Minibinder design against a Bacillota ACT domain protein

Target, an ACT domain protein from Bacillota: MEKINFYLINASIVPDIYKKVITAKSLLASGKAKSASQAAKMADISRSAYYKYKDAIFEYHGDDSSDTATINAKLMDNAGVLSSLMNELYKAGANVLSVNQSVPIHSVADVSVTVQIAEMTATKQELLNSIKEIDGVNSVVLS

Starting minibinder: SPSRLSKRTFYELQNQFGQVGGEALQAAGASRKDISAFKIGLVAAFDEILRGRGVAALRALLERFRKYLSPEEYEELRRVIEELARAQ

Here is the predicted structure of the unmutated complex.
Amino acid sequence: MEKINFYLINASIVPDIYKKVITAKSLLASGKAKSASQAAKMADISRSAYYKYKDAIFEYHGDDSSDTATINAKLMDNAGVLSSLMNELYKAGANVLSVNQSVPIHSVADVSVTVQIAEMTATKQELLNSIKEIDGVNSVVLS
Amino acid sequence: SPSRLSKRTFYELQNQFGQVGGEALQAAGASRKDISAFKIGLVAAFDEILRGRGVAALRALLERFRKYLSPEEYEELRRVIEELARAQ
């Protein structure tokens, strides 16, 4: 039996029905939908469309390890410090994937922010320099 | 100071809100830009609470992203907001 060959298609031209199939698959996997019929209904497609495409359409994210970065920072426990850091990420064109902040110890919190950098308009060094300028950032490294 | 929560509880609620909301948005197929906007808005909304300006920004954030949430996820996050509001 011959394996199915896959094509990569720019998401901007993908017909909505395929995007809805991907949504229905996500709803089922997360448990938000309890059945394929419910997932299809929630995604505004027929059950027949869902079964026709569910094993043929997938999201492609590329090499996520090459397109992501983790910012590790030690921040003072002051209002505005973390929000200022997040604003610099927004201005740089980074997409925030996760944020974790520890409970402060001696008024310093460890913060880990994972970002997608593929569409970033600033360089990594420009971003680091901007973050270092924020009042209350004790240290920051990017890995 | 308008907040009477321990620092530990405050940051734990912030992390809980972000985790539950972020996972829900991803599972619902929200775009990466929408997920990013949620996480950035969350930090800003918790900063408003830390500054003593109440929970209005956090309520607005929850309603903005409500379409991505199951009823159970929405109620869980609403209860977090109520807990924060009572501590004012």
């Amino acid at each position: 039996m011959e394996k199915i060959n896959f094509y990569l298609i720019n998401a901007s031209i993908v017909p909505d029905i395929y995007k809805k199939v991907i949504t229905a698959k996500s709803l089922l996997a997360s448990g938000k939908a309890k059945s394929a019929s419910q997932a299809a209904k929630m995604a505004d497609i027929s059950r027949s469309a869902y079964y026709k495409y569910k094993d043929a359409i997938f999201e492609y994210h590329g090499d996520d390890s090459s397109d992501t970065a983790t910012i590790n920072a030690k921040l003072m426990d002051n209002a505005g410090v973390l929000s200022s850091l997040m604003n610099e990420l927004y201005k740089a064109g980074a997409n925030v994937l996760s944020v974790n902040q520890s409970v402060p110890i001696h008024s310093v919190a460890d913060v880990s922010v994972t970002v997608q950098i593929a569409e970033m308009t600033a360089t990594k060094q420009e971003l680091l320099n901007s973050i270092k300028e924020i009042d209350g950032v004790n240290s920051v490294v990017l890995s | 100071s308008p907040s009477r929560l321990s620092k530990r509880t405050f940051y734990e609620l912030q992390n809980q809100f972000g985790q539950v909301g972020g996972e829900a948005l991803q599972a619902a197929g929200a775009s990466r830009k929408d997920i990013s906007a949620f996480k950035i808005g969350l930090v800003a909304a918790f900063d408003e609470i830390l500054r003593g300006r109440g929970v209005a920004a956090l309520r607005a954030l929850l309603e903005r992203f409500r379409k991505y949430l199951s009823p159970e996820e929405y109620e869980e996050l609403r209860r977090v907001i109520e807990e924060l509001a009572r501590a004012q």

All structures and binding outcomes here were computed, and none was measured in an experiment.

In step 1, when G18M and L50M were introduced into the starting binder, predicted binding improved. G18, in helix 1, had made no steady contact, whereas methionine reached target V99. In helix 2, M50 lay against target A79 as leucine had. The added hydrophobic contact at V99 was a plausible reason for the gain, although the two mutations were not separated. Both were carried forward as the baseline.

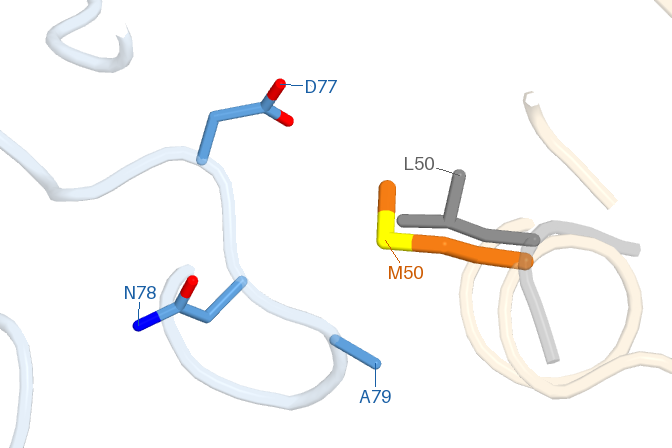
L50M beside target D77, N78 and A79, with the old side chain gray, the new one orange and target residues blue. Each close-up shows one of several predicted models, with close polar atoms joined by dashes; the description keeps to bonds found in a majority of the models.

Step 2 tried S36K in helix 2, which was predicted to bind far worse than the baseline. Serine had nestled against target N95 and V96 and hydrogen-bonded to the V96 backbone. Lysine gave this up and touched target Y90 instead, while binder I40 lost target M86. A long, charged side chain probably could not sit so close to the target strand.

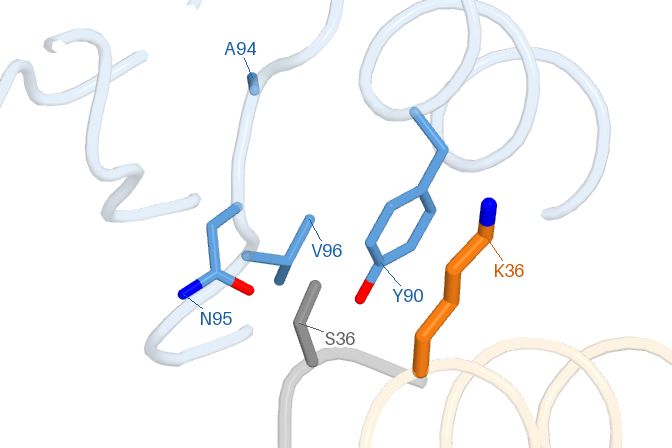
S36K with target Y90, N95 and V96.

In step 3, M18F appeared to impair modelled binding severely. Phenylalanine still touched target V99, and the only contact lost was between binder I40 and target M86. The rigid ring may have fitted less well than methionine, but the contacts did not explain so large a drop.

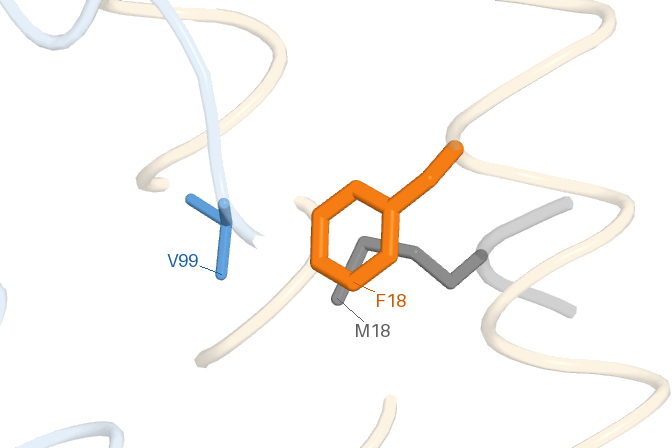
M18F next to target V99.

Step 4 paired K7S with Y11K, and the binder was predicted to engage the target much less readily, with no reliable placement for the complex. In the baseline, K7 had formed a salt bridge with target D77, while Y11 hydrogen-bonded to D77 and rested on Q101 and P104. Removing both the salt bridge and the ring probably left this part of helix 1 unanchored.

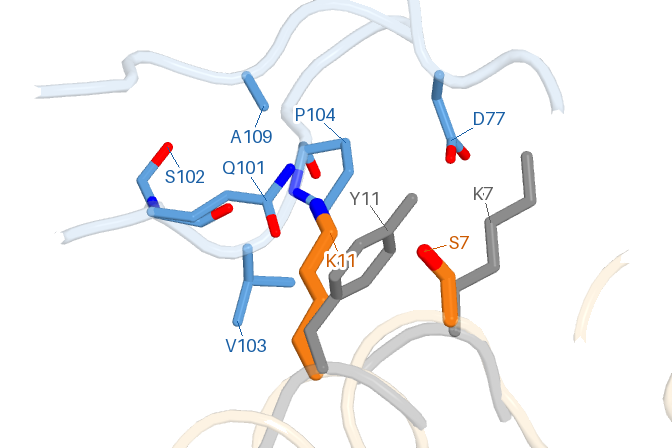
K7S and Y11K, laid onto the earlier pose, near target D77, Q101 and P104.

For step 5, our calculations indicated that M18I was about neutral toward complex formation. Isoleucine touched target V99 just as methionine did, suggesting that either aliphatic side chain suited this hydrophobic spot. The baseline kept M18.

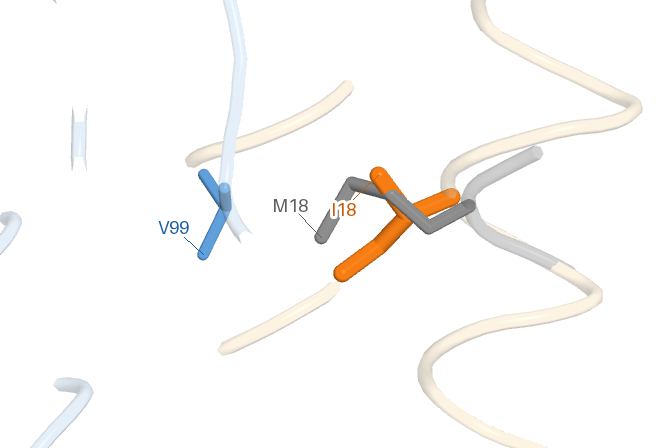
M18I next to target V99.

Following Q14S and R32H in step 6, the binder was expected to bind more tightly. In helix 1, S14 gave up glutamine's hydrogen bond to target Q101. In helix 2, arginine had only leaned on target Q116, whereas histidine hydrogen-bonded to it and also touched L97. A compact ring with polar nitrogens seemed well suited to this mixed surface, though neither mutation was tested alone. Both joined the baseline.

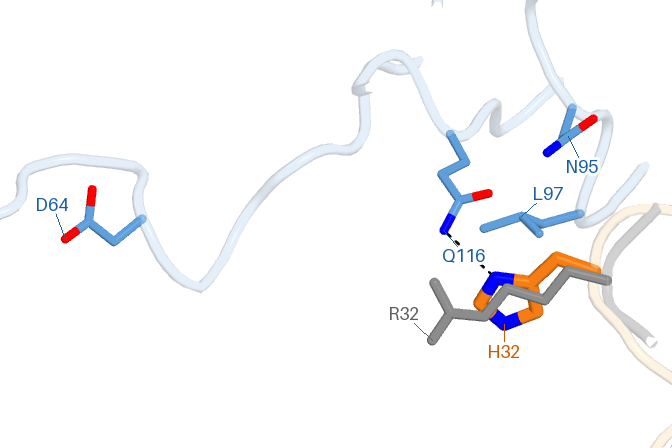
R32H among target N95, L97 and Q116.

When D47S was introduced in step 7, predicted binding weakened sharply. Both residues at this helix 2 position hydrogen-bonded to the backbone of target G80, but serine lost aspartate's contacts with A79 and S83. The hydrogen bond alone was apparently insufficient, and aspartate's reach or charge probably mattered too.

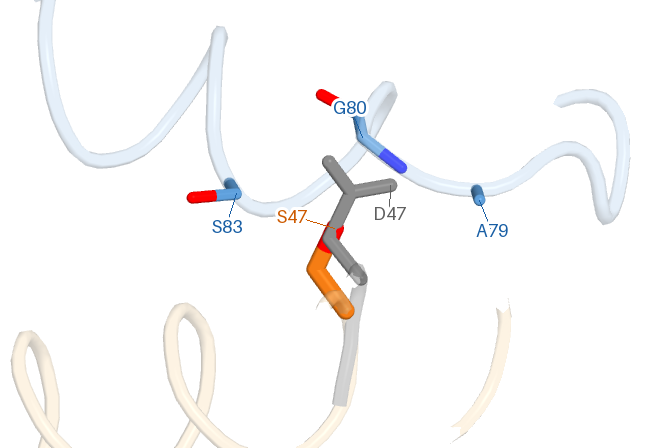
D47S with target A79, G80 and S83.

Step 8 made K39Y, which bound better than the baseline in the model. Lysine had lain from helix 2 along target V96, L97 and S98, and tyrosine extended that coverage to V99. A broad ring likely suited this largely hydrophobic strand better than a charged chain. Binder N15 and M18 also gained contacts with target Q101, and binder I35 with target L97. K39Y was carried forward.

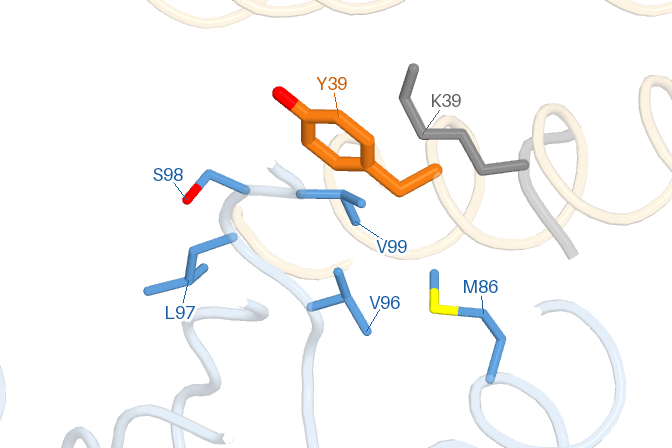
K39Y along target V96, L97, S98 and V99.

In step 9, Y11F with A27G appeared to have little effect on predicted binding. Phenylalanine kept tyrosine's contacts with target D77, Q101, V103 and P104, which suggested that the ring mattered more than the hydroxyl. Binder position 27 had no steady target contact in either form. Neither mutation was kept.

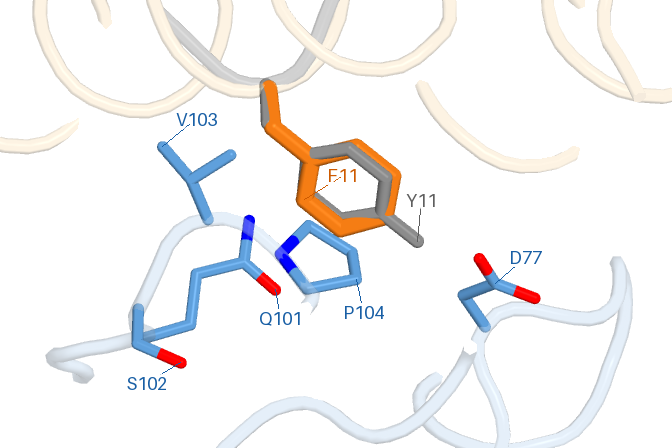
Y11F against target D77, Q101, V103 and P104.

Step 10 combined I35L and L42S in helix 2, and the modelled binder engaged the target about as before. Leucine replaced isoleucine against target L97, preserving a hydrophobic pairing, and binder position 42 stayed off the target. Binder N15 and M18 each lost a contact with target Q101 at no evident cost. The baseline was unchanged.

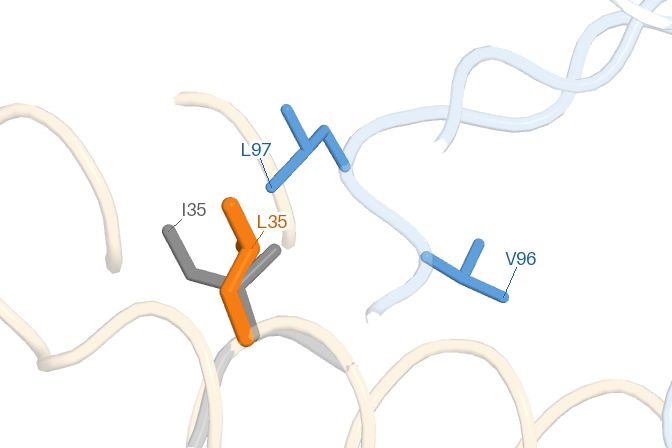
I35L beside target V96 and L97.

For step 11, calculations indicated that I35L with G41S was roughly neutral toward complex formation. L35 again met target L97, and neither glycine nor serine at binder position 41 made a steady contact. The two isomers seemed interchangeable at position 35, and the baseline stood.

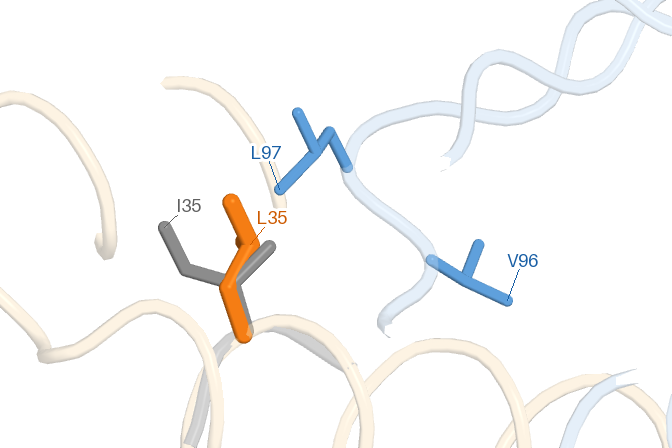
I35L, from the variant with G41S, beside target V96 and L97.

Following Y11N and V43A in step 12, the binder was expected to bind less tightly. Of tyrosine's four target partners, asparagine kept only P104, and the salt bridge from binder K7 to target D77 disappeared. In helix 2, A43 retained valine's contacts with target L82, S83 and M86. The loss of the ring therefore looked the likelier cause.

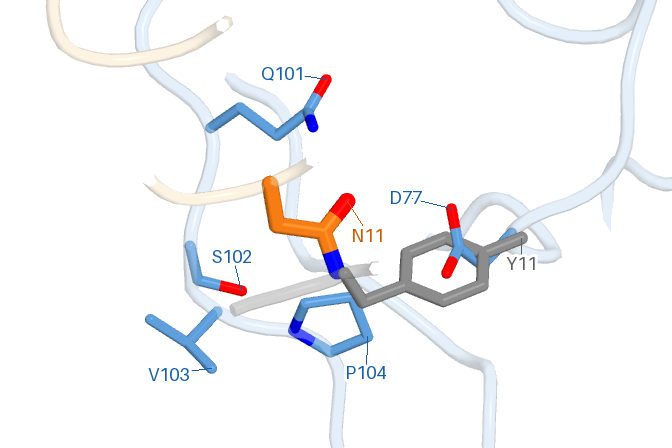
Y11N near target D77, Q101, V103 and P104.

When K7R and S36D were introduced in step 13, predicted binding was greatly weakened. Arginine kept the salt bridge to target D77 and added a hydrogen bond to its backbone. Aspartate retained one hydrogen bond to the backbone of target V96, but lost serine's close packing there and the bond between the two main chains. Suspicion fell on S36D, since a charged group might fit poorly against the strand.

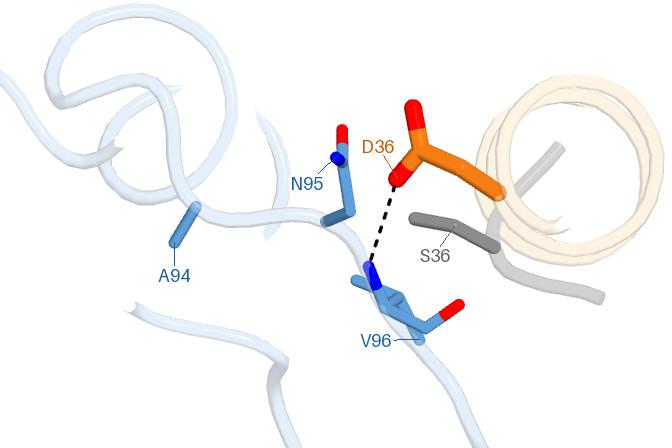
S36D with target A94, N95 and V96.

Step 14 tried H32Y with A44P, a pair computed to bind far worse than the baseline. Tyrosine still touched target L97 and Q116 but lacked histidine's hydrogen bond. Proline made a new contact with target S83, which binder D47 lost. Proline has no backbone NH and may have distorted helix 2, although the effects could not be separated.

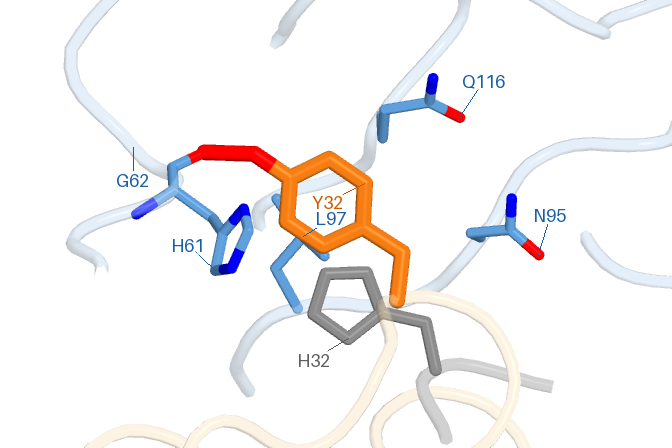
H32Y among target N95, L97 and Q116.

In step 15, Q26R with S36A appeared to impair predicted binding. Q26, in helix 1, had only grazed target L97, and arginine hydrogen-bonded to that residue's backbone. Alanine kept contact with target N95 but lost all of serine's interactions with V96. Given the earlier substitutions at position 36, this suggested that small size was not enough and the hydroxyl also counted.

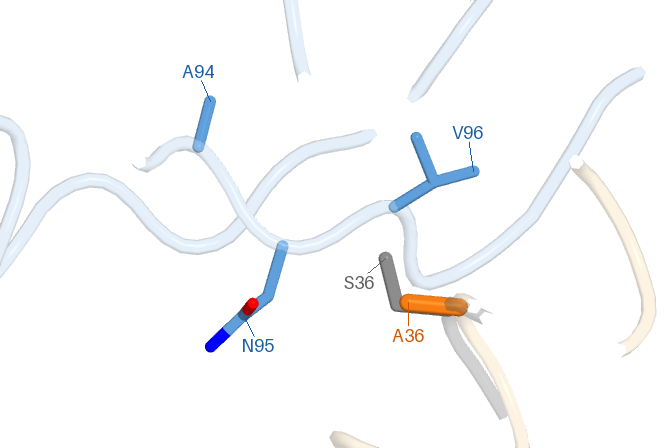
S36A with target A94, N95 and V96.

Step 16 brought M18G and H32W, and the binder was predicted to engage the target less readily. Glycine abandoned methionine's contacts with target V99 and Q101. Tryptophan covered target N95 as well as L97 and Q116, but without the hydrogen bond to Q116. The emptied hydrophobic site was a plausible cause, though the bulky ring may have contributed.

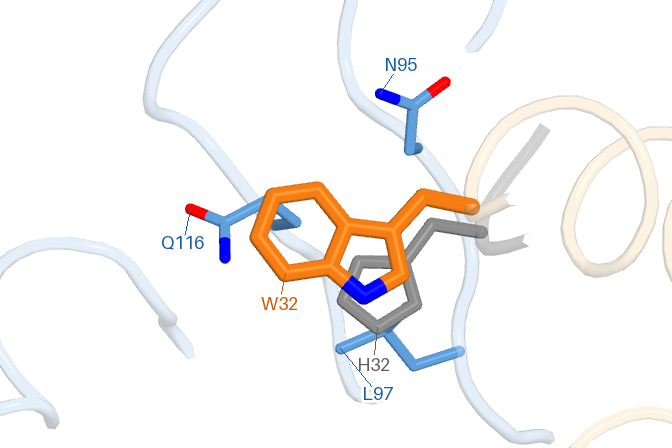
H32W among target N95, L97 and Q116.

For step 17, calculations indicated that N15S with H32V left complex formation about the same. In helix 1, serine kept the hydrogen bond to the backbone of target Q101 but lost asparagine's second bond to that residue. Valine touched target N95 and L97 and left Q116, while binder K33 gained a hydrogen bond to target N95. The Q116 bond thus seemed dispensable, or at least replaceable. Neither mutation was adopted.

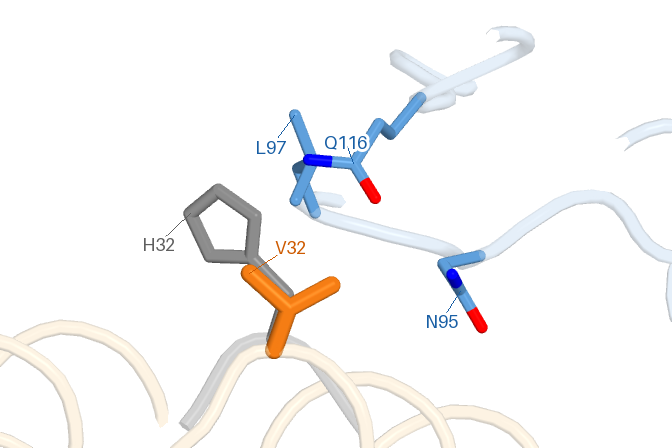
H32V among target N95, L97 and Q116.

Following K7R and V43A in step 18, the binder was expected to bind about as tightly as the baseline, which stayed in place. Arginine preserved the salt bridge to target D77, and alanine still met target L82, S83 and M86. This tolerance strengthened the inference that Y11N and S36D had caused the losses in steps 12 and 13.

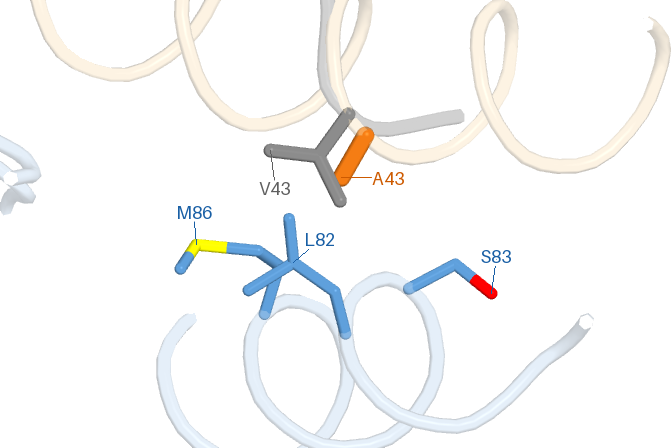
V43A against target L82, S83 and M86.

The best design overall came from step 8 and carried Q14S, G18M, R32H, K39Y and L50M. It was predicted to bind far better than the start, with a confidently modelled interface.

Final minibinder: SPSRLSKRTFYELSNQFMQVGGEALQAAGASHKDISAFYIGLVAAFDEIMRGRGVAALRALLERFRKYLSPEEYEELRRVIEELARAQ

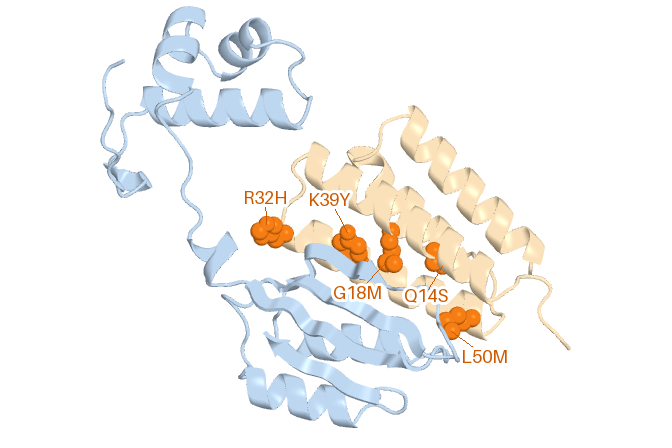
The final complex, with the target pale blue, the binder pale orange and side chains differing from the start as orange spheres.

On binder helix 1, the predictions favored lysine or arginine at position 7 opposite target D77, an aromatic ring at 11 over target Q101, V103 and P104, and methionine or isoleucine at 18 against target V99. On helix 2, they favored serine at 36 against the target V96 backbone, tyrosine at 39 along target V96 to V99, and aspartate at 47 by target A79, G80 and S83. Histidine or valine at 32 and isoleucine or leucine at 35 suited target L97, and valine or alanine served at 43. The predictions argued against phenylalanine at 18, lysine at 36 and serine at 47. On the weaker evidence of paired mutations, they also disfavored other replacements for S36, losing the ring at 11, glycine at 18, large aromatics at 32 and proline within helix 2.